Designing an antibody Fv against an HPr domain-containing protein

The target is an HPr domain-containing protein from Eubacteriales, possibly a single domain of it: MKKVMIKLSTITDIRDFVSQVTLYDGDVDLSSGRYVVDGKSIMGIFSLDLLKPIEMTVSNDKTAGELLSRISSFIVK

The starting Fv, numbered sequentially along each chain: VH: EVQLVESGGGLVQPGGSLRLSCAASGFTSSDYLVNWVRQAPGKGLEWVGQIITYDGESTTHYAESVKGRFTISRDDSKNSLYLQMNSLKTEDTAVYYCARGDFDDDTGLHYWGQGTTVTVSS VL: DIVMTQTPLSLSVTPGQPASISCKSSQSLANSRGKNVLNWVLQKPGQSPQRLIYEASNRASGVPDRFSGSGSGTDFTLKISRVEAEDVGVYYCMQGMPLYTFGQGTKLEIK

Backbone model:
């Protein structure tokens, strides 16, 4: 299980992010506070409080590196 | 040609209710982002809330000052959005605008209606 | 919440002279691609707001080239190189998505 913090600031960020995550064969969860949504669900993401930190969880450690590379522009340091 | 028209404003007493409409025409996309923005007399613009509609589903967000009192809804058969305002306060007196952004880019709110006036007074 | 702070709140300008309006945000407005999602709108007397500048520096269609926007991160500026009588109104900076916030507005008057 791999966890990173991301920021999705705009409609374009959300669409670009979902387009990459949708191509990934595996589970991706996004959480903000107590809310957890499917990282492949654009409406799920729109329902989050996007002004707060978002934690991305990738269940399969073996393939997580490739996905994290594709979405590196969204990762918060 | 695209157009947004607000209606339903009027005079109402504190504690009352009012429903505003935002009628859209000339838009071809069924995915949209619409915001309600208000302007109290002699004051600046204040964001009230939004509805985001994508792939037939919608989500809403509200400013803390109106949360629990205002509700945004849609009627796609009439190309209309509504702002239901309950438990109105004198501070809610304003011109109310609906404004629509382009869902496919980050250019902000492209289209604004002419506004409708809500007066809350005893 | 992101707080947007404009200075000055009022500006009185002789026609033909430049004007400059500052907008500061409490958080960076840069998106993941480095674009600054900051807009300027103008509300002329008796009218609805209308878009002036988007993505910090791009003029909306029909906006004269005497208007320019600049800045990045948290600090943004709108400049009018030579103010004309039709430029009177209230200028707002705003940021959005999903939650829009506006600056307090800057009223531009001709003296």
């Amino acid at each position: 299980m791999k966890k990173v913090m991301i920021k999705l600031s705009t409609i374009t960020d959300i669409r670009d992010f979902v387009s990459q995550v949708t191509l990934y064969d595996g589970d991706v969860d996004l959480s903000s506070g107590r809310y957890v949504v499917d990282g492949k669900s654009i409406m799920g993401i729109f329902s989050l409080d996007l002004l707060k930190p978002i934690e991305m969880t990738v269940s399969n450690d073996k393939t997580a590196g490739e996905l994290l590379s594709r979405i590196s522009s969204f990762i918060v340091k | 040609e695209v157009q947004l028209v607000e209606s339903g404003g009027g005079l109402v007493q504190p504690g009352g209710s009012l429903r505003l409409s935002c009628a859209a025409s000339g838009f071809t996309s069924s995915d949209y982002l619409v915001n309600w923005v208000r302007q109290a007399p002699g004051k600046g613009l204040e964001w009230v809330g939004q509805i985001i509609t994508y792939d037939g589903e919608s989500t809403t967000h509200y400013a803390e000052s109106v949360k629990g009192r205002f509700t945004i809804s849609r009627d796609d058969s009439k190309n209309s959005l509504y702002l239901q305002m309950n438990s109105l306060k004198t501070e809610d007196t304003a011109v109310y605008y609906c404004a629509r952004g382009d869902f496919d880019d980050d250019t902000g709110l492209h289209y604004w209606g002419q506004g409708t006036t809500v007066t809350v007074s005893s | 919440d992101i707080v947007m702070t404009q200075t000055p709140l009022s500006l009185s300008v002789t026609p033909g002279q430049p004007a400059s309006i500052s907008c500061k945000s409490s958080q960076s407005l840069a998106n993941s691609r480095g674009k600054n999602v900051l807009n300027w709108v103008l509300q002329k007397p008796g009218q609805s707001p209308q878009r002036l500048i988007y993505e910090a520096s791009n003029r909306a269609s029909g906006v004269p080239d005497r208007f320019s926007g600049s800045g990045s991160g948290t600090d943004f500026t709108l400049k009018i190189s030579r103010v004309e009588a039709e430029d009177v109104g209230v200028y707002y900076c705003m940021q959005g998505m999903p939650l829009y916030t506006f600056g307090q507005g800057t009223k531009l008057e001709i003296k």

Every structure and binding outcome here is a prediction from a modeled interface, not a measurement.

1. Light-chain N31V replaces a CDR-L1 asparagine that rests against target Thr10. Predicted affinity falls relative to the starting design, which remains the incumbent, the best design so far. Valine contacts target Ser9 instead, and its nonpolar side chain may be a poorer partner for this hydroxyl-bearing loop.

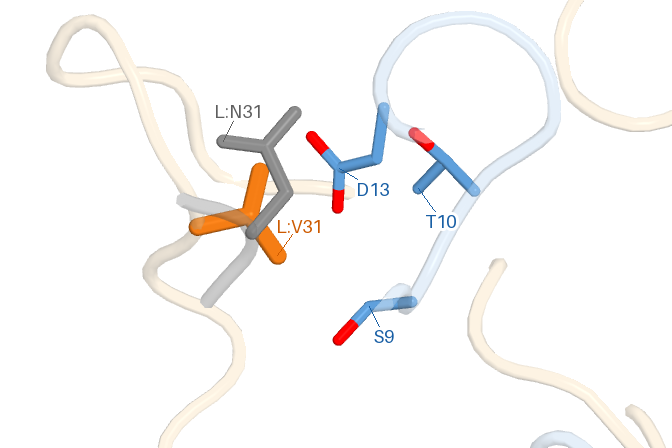
Light-chain N31V, with the old side chain in gray, the new one in orange, and target Ser9, Thr10 and Asp13 in blue. Here and below, any dashes link polar atoms that lie close in one sampled model; a bond that most other predictions lack is treated as absent in the text.

2. Heavy-chain T59N changes a CDR-H2 threonine lying against Met43 and Phe46 on a target helix. Carrying it, the Fv probably binds no differently from the incumbent, which stays. Asparagine keeps Met43, hydrogen-bonds to its backbone and trades Phe46 for Ser47, so gains and losses may cancel.

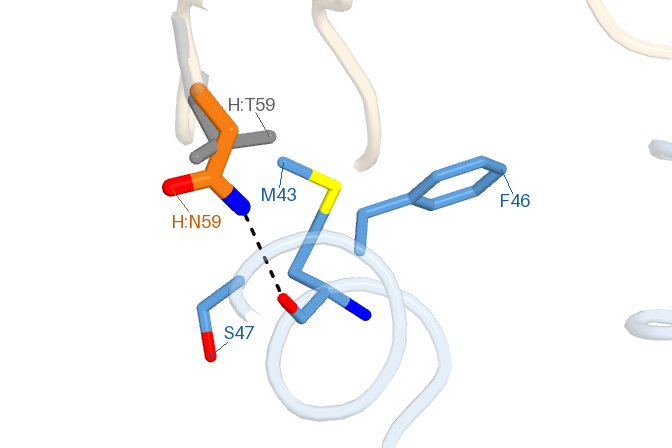
Heavy-chain T59N with target Met43, Phe46 and Ser47.

3. Heavy-chain Y32S removes a CDR-H1 aromatic ring that has no lasting contact with the target. This design is predicted to bind about as tightly as the incumbent and is not kept. Serine also stays clear of the target, which likely explains the indifference.

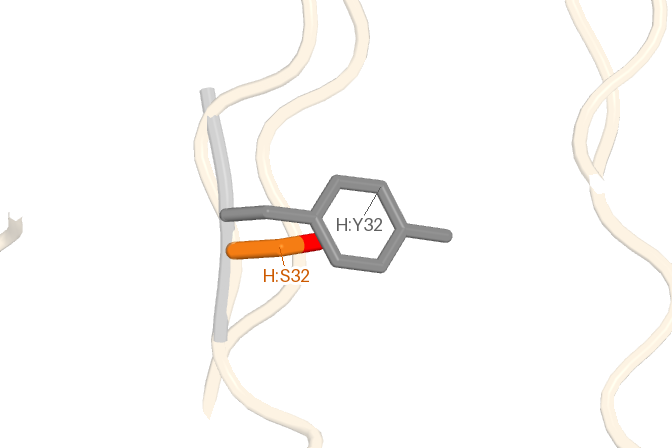
Heavy-chain Y32S, with no target residue near enough to draw.

4. Light-chain L99Q puts an amide in place of a CDR-L3 leucine that packs against target Leu51. Computed affinity rises, and the design becomes the incumbent. Glutamine only grazes target Asp49 and Leu51, so added contact does not explain the gain. A neutral polar group may simply sit more comfortably beside this loop.

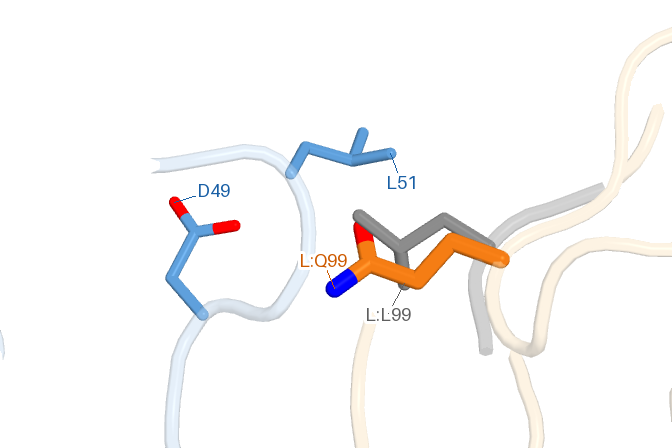
Light-chain L99Q beside target Asp49 and Leu51.

5. Light-chain Q27D changes a CDR-L1 glutamine that brushes target Lys7. With it, predicted binding is no different, and the incumbent stands. Aspartate could pair with lysine but makes no stable contact, perhaps because it is too short. Light-chain Ile2 also leaves target Leu51.

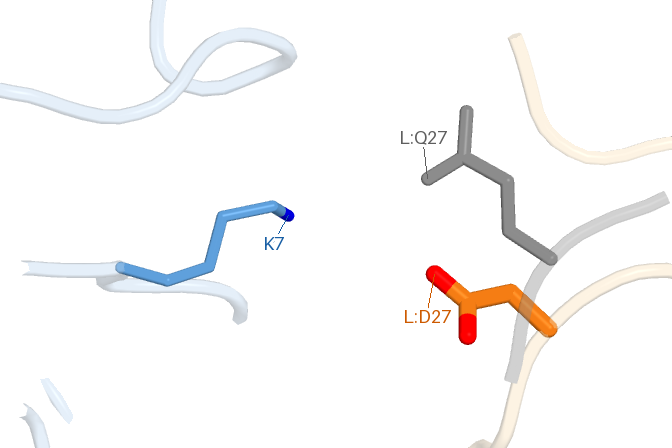
Light-chain Q27D with target Lys7.

6. Light-chain M97H replaces a CDR-L3 methionine that, in the incumbent, lies against target Ser9. This design is expected to bind less tightly and is dropped. Histidine still meets Ser9, but heavy-chain His61 loses target Ser47. A rigid ring may be harder to accommodate here than a flexible chain.

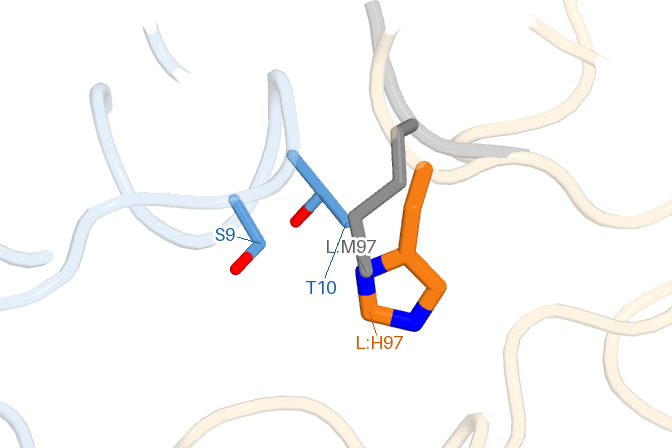
Light-chain M97H near target Ser9 and Thr10.

7. Heavy-chain D106T alters a CDR-H3 aspartate that touches and hydrogen-bonds to target Thr10 and Thr12, and also bonds to the backbone of Ile11 and Thr12. Modeled affinity roughly matches the incumbent's, so aspartate stays. Threonine merely skims Thr12, and some packing is lost elsewhere. However, heavy-chain Glu57, Phe103 and Asp105 pick up target Met43, Arg15 and Thr10, respectively, which may compensate.

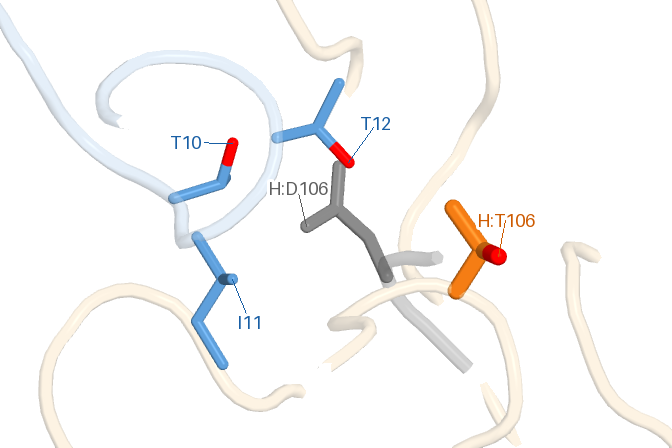
Heavy-chain D106T with target Thr10, Ile11 and Thr12.

8. Heavy-chain I52L moves the branch point of a CDR-H2 side chain that sits on target Phe46. The resulting Fv is predicted to be a weaker binder, and isoleucine is retained. Leucine reaches both Met43 and Phe46, and heavy-chain Gln50 and His61 now pack against Phe46 too. Yet heavy-chain Phe103 loses that ring, and heavy-chain Asp106 loses its bond to the target Ile11 backbone and its packing with Thr12. The new shape seems to unsettle CDR-H3.

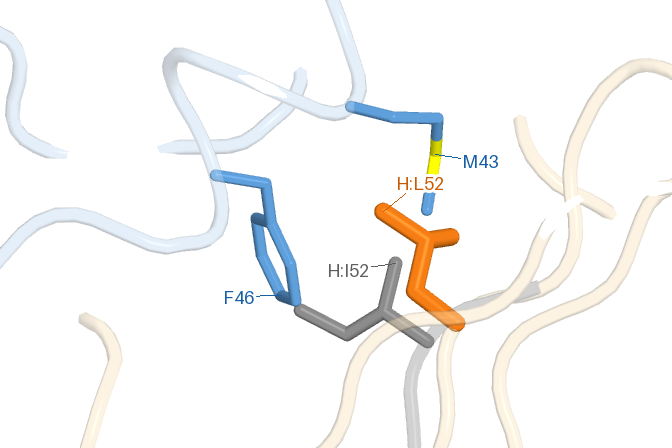
Heavy-chain I52L beside target Met43 and Phe46.

9. Light-chain M97G removes the side chain that contacts target Ser9. This design is predicted to bind more tightly and takes over as the incumbent. Glycine only brushes target Ser9, Thr10 and Ile11, but packing appears elsewhere: heavy-chain Asp106 against target Ile11, and light-chain Asn31 and Ser32 against target Thr12 and Asp13. Removing bulk plausibly lets the neighboring loops settle closer.

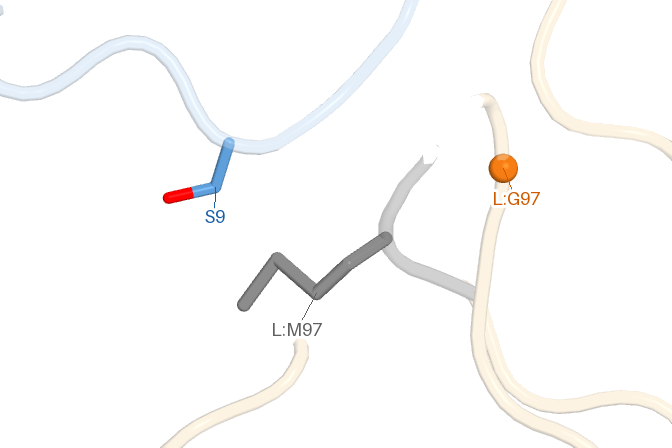
Light-chain M97G with target Ser9.

10. Light-chain Q99K places a positive charge where glutamine now rests on target Leu51. Predicted affinity decreases, so glutamine stays. Lysine touches the same leucine, and the contacts leave the loss unexplained. One possibility is the cost of drawing a charged group partly out of water.

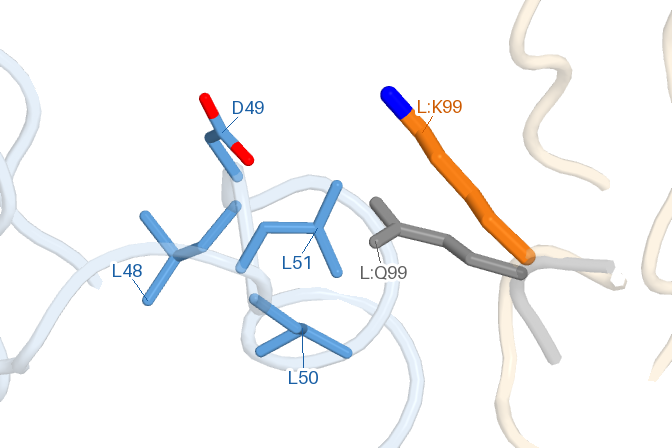
Light-chain Q99K near target Leu48, Asp49, Leu50 and Leu51.

11. Heavy-chain D104Y replaces a CDR-H3 aspartate that forms a salt bridge with target Arg15 in the starting model but only grazes Ile11 and Arg15 in the incumbent. Carrying it, the Fv is expected to be a stronger binder, and the mutation is kept. Tyrosine packs against Arg15, and light-chain Pro98 gains target Ile14, although light-chain Ser32 stops packing with target Asp13. A broad ring may offer the arginine more than a loosely held charge pair does.

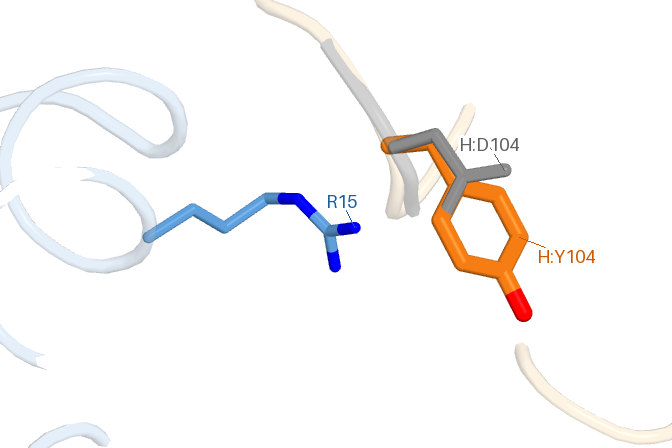
Heavy-chain D104Y beside target Arg15.

12. Heavy-chain T59Q lengthens a side chain that now touches target Met43, Phe46 and Ser47. This design is modeled as binding less tightly than the incumbent and is set aside. Glutamine keeps those partners, while light-chain Pro98 loses target Ile14. The extra length may nudge the Fv out of position.

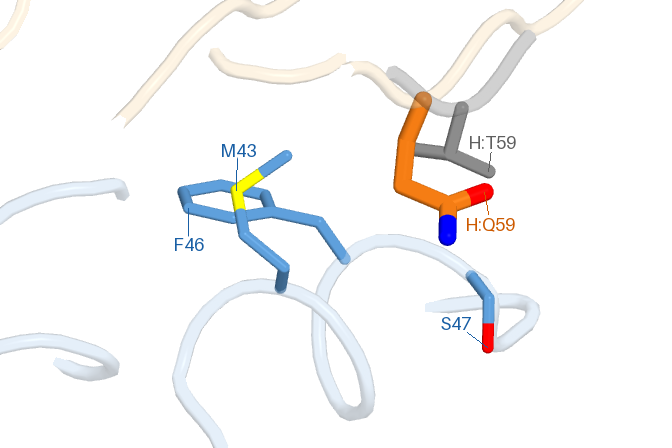
Heavy-chain T59Q with target Met43, Phe46 and Ser47.

13. Heavy-chain T59W swaps the same threonine, against target Met43, Phe46 and Ser47, for tryptophan. Computed affinity drops sharply, and the incumbent holds. The partners are unchanged, so they do not explain the drop, but the series suggests limited room: asparagine is tolerated, glutamine costs something and tryptophan costs far more.

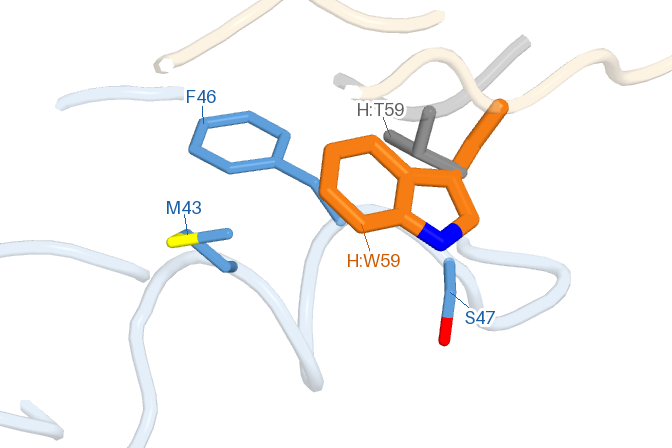
Heavy-chain T59W with target Met43, Phe46 and Ser47.

14. Heavy-chain E57M changes a CDR-H2 glutamate in glancing contact with target Met43. With it, the Fv is predicted to bind much like the incumbent, so glutamate remains. Methionine does pack against Met43, but this contact may be too peripheral to matter.

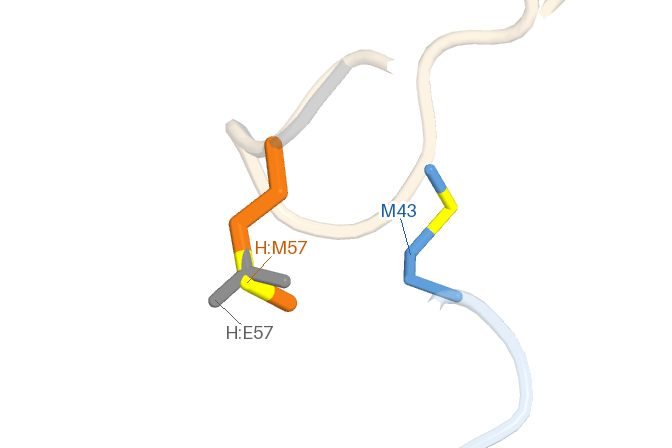
Heavy-chain E57M near target Met43.

15. Light-chain G97M restores methionine where glycine lightly touches target Ser9, Thr10 and Ile11. This design is expected to bind less tightly, and glycine stays. Methionine regains Ser9, but light-chain Pro98 loses target Thr10 and Ile11, and light-chain Gln27 loses a hydrogen bond to target Lys7. This supports the inference that bulk here holds the neighbors away.

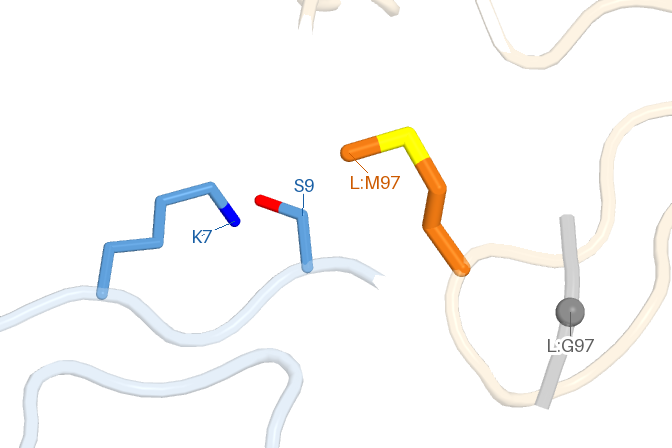
Light-chain G97M with target Lys7 and Ser9, the old binder superimposed on the new pose.

16. Light-chain P98W replaces a CDR-L3 proline nestled among target Thr10, Ile11, Ile14 and Phe46. Carrying it, the Fv is predicted to be a weaker binder, and proline is retained. Tryptophan keeps those partners, adds Leu8, Ser9 and Leu50, and hydrogen-bonds to the backbone of Leu8 and Ser9. CDR-H3 gains contacts too. However, heavy-chain Thr59 and His61 lose target Ser47, and light-chain Gln27 loses its bond to target Lys7. The large ring may buy local contact at the expense of the overall fit.

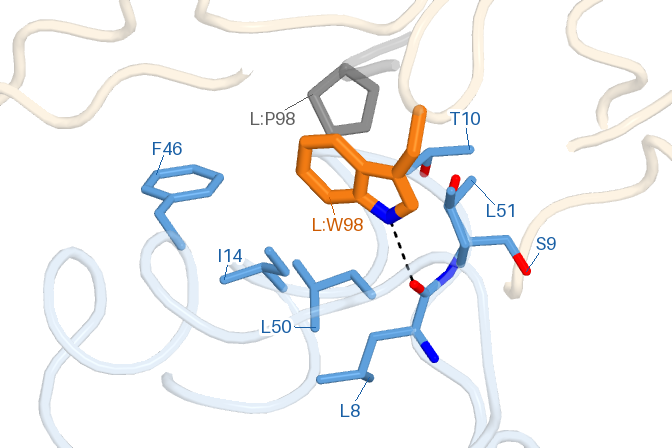
Light-chain P98W with target residues including Leu8, Ser9, Ile14 and Phe46, the old binder superimposed on the new pose.

The best design combines light-chain M97G/L99Q with heavy-chain D104Y. It is predicted to bind far better than the start, with moderate confidence in the modeled interface.

Its sequence: VH: EVQLVESGGGLVQPGGSLRLSCAASGFTSSDYLVNWVRQAPGKGLEWVGQIITYDGESTTHYAESVKGRFTISRDDSKNSLYLQMNSLKTEDTAVYYCARGDFYDDTGLHYWGQGTTVTVSS VL: DIVMTQTPLSLSVTPGQPASISCKSSQSLANSRGKNVLNWVLQKPGQSPQRLIYEASNRASGVPDRFSGSGSGTDFTLKISRVEAEDVGVYYCMQGGPQYTFGQGTKLEIK

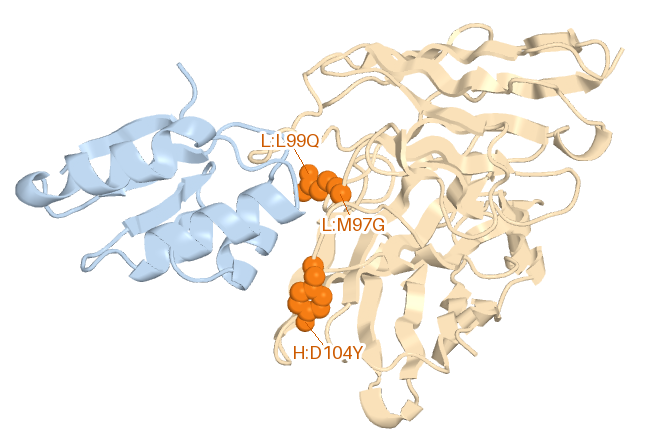
The final complex, with the target in pale blue, the binder in pale orange and side chains that differ from the start as orange spheres.

On the target's Ile42–Ser47 helical surface, the modeled interface rests on heavy-chain Ile52, Tyr54, Thr59, His61 and Phe103. The predictions favor isoleucine over leucine at heavy-chain 52, a compact residue at heavy-chain 59, and tyrosine at heavy-chain 104 to meet target Arg15. Across target Thr10–Asp16, heavy-chain Asp106 and light-chain Ser32 and Arg33 supply hydrogen bonds and a salt bridge, though threonine can stand in for that aspartate.

In the light chain, the predictions favor polar asparagine over valine at 31, glycine at 97, proline at 98 against target Ile11, Ile14 and Phe46, and neutral glutamine at 99 beside target Leu51. They disfavor lysine at light-chain 99 and added bulk at light-chain 97 and 98 or heavy-chain 59, even where a larger side chain touches more of the target.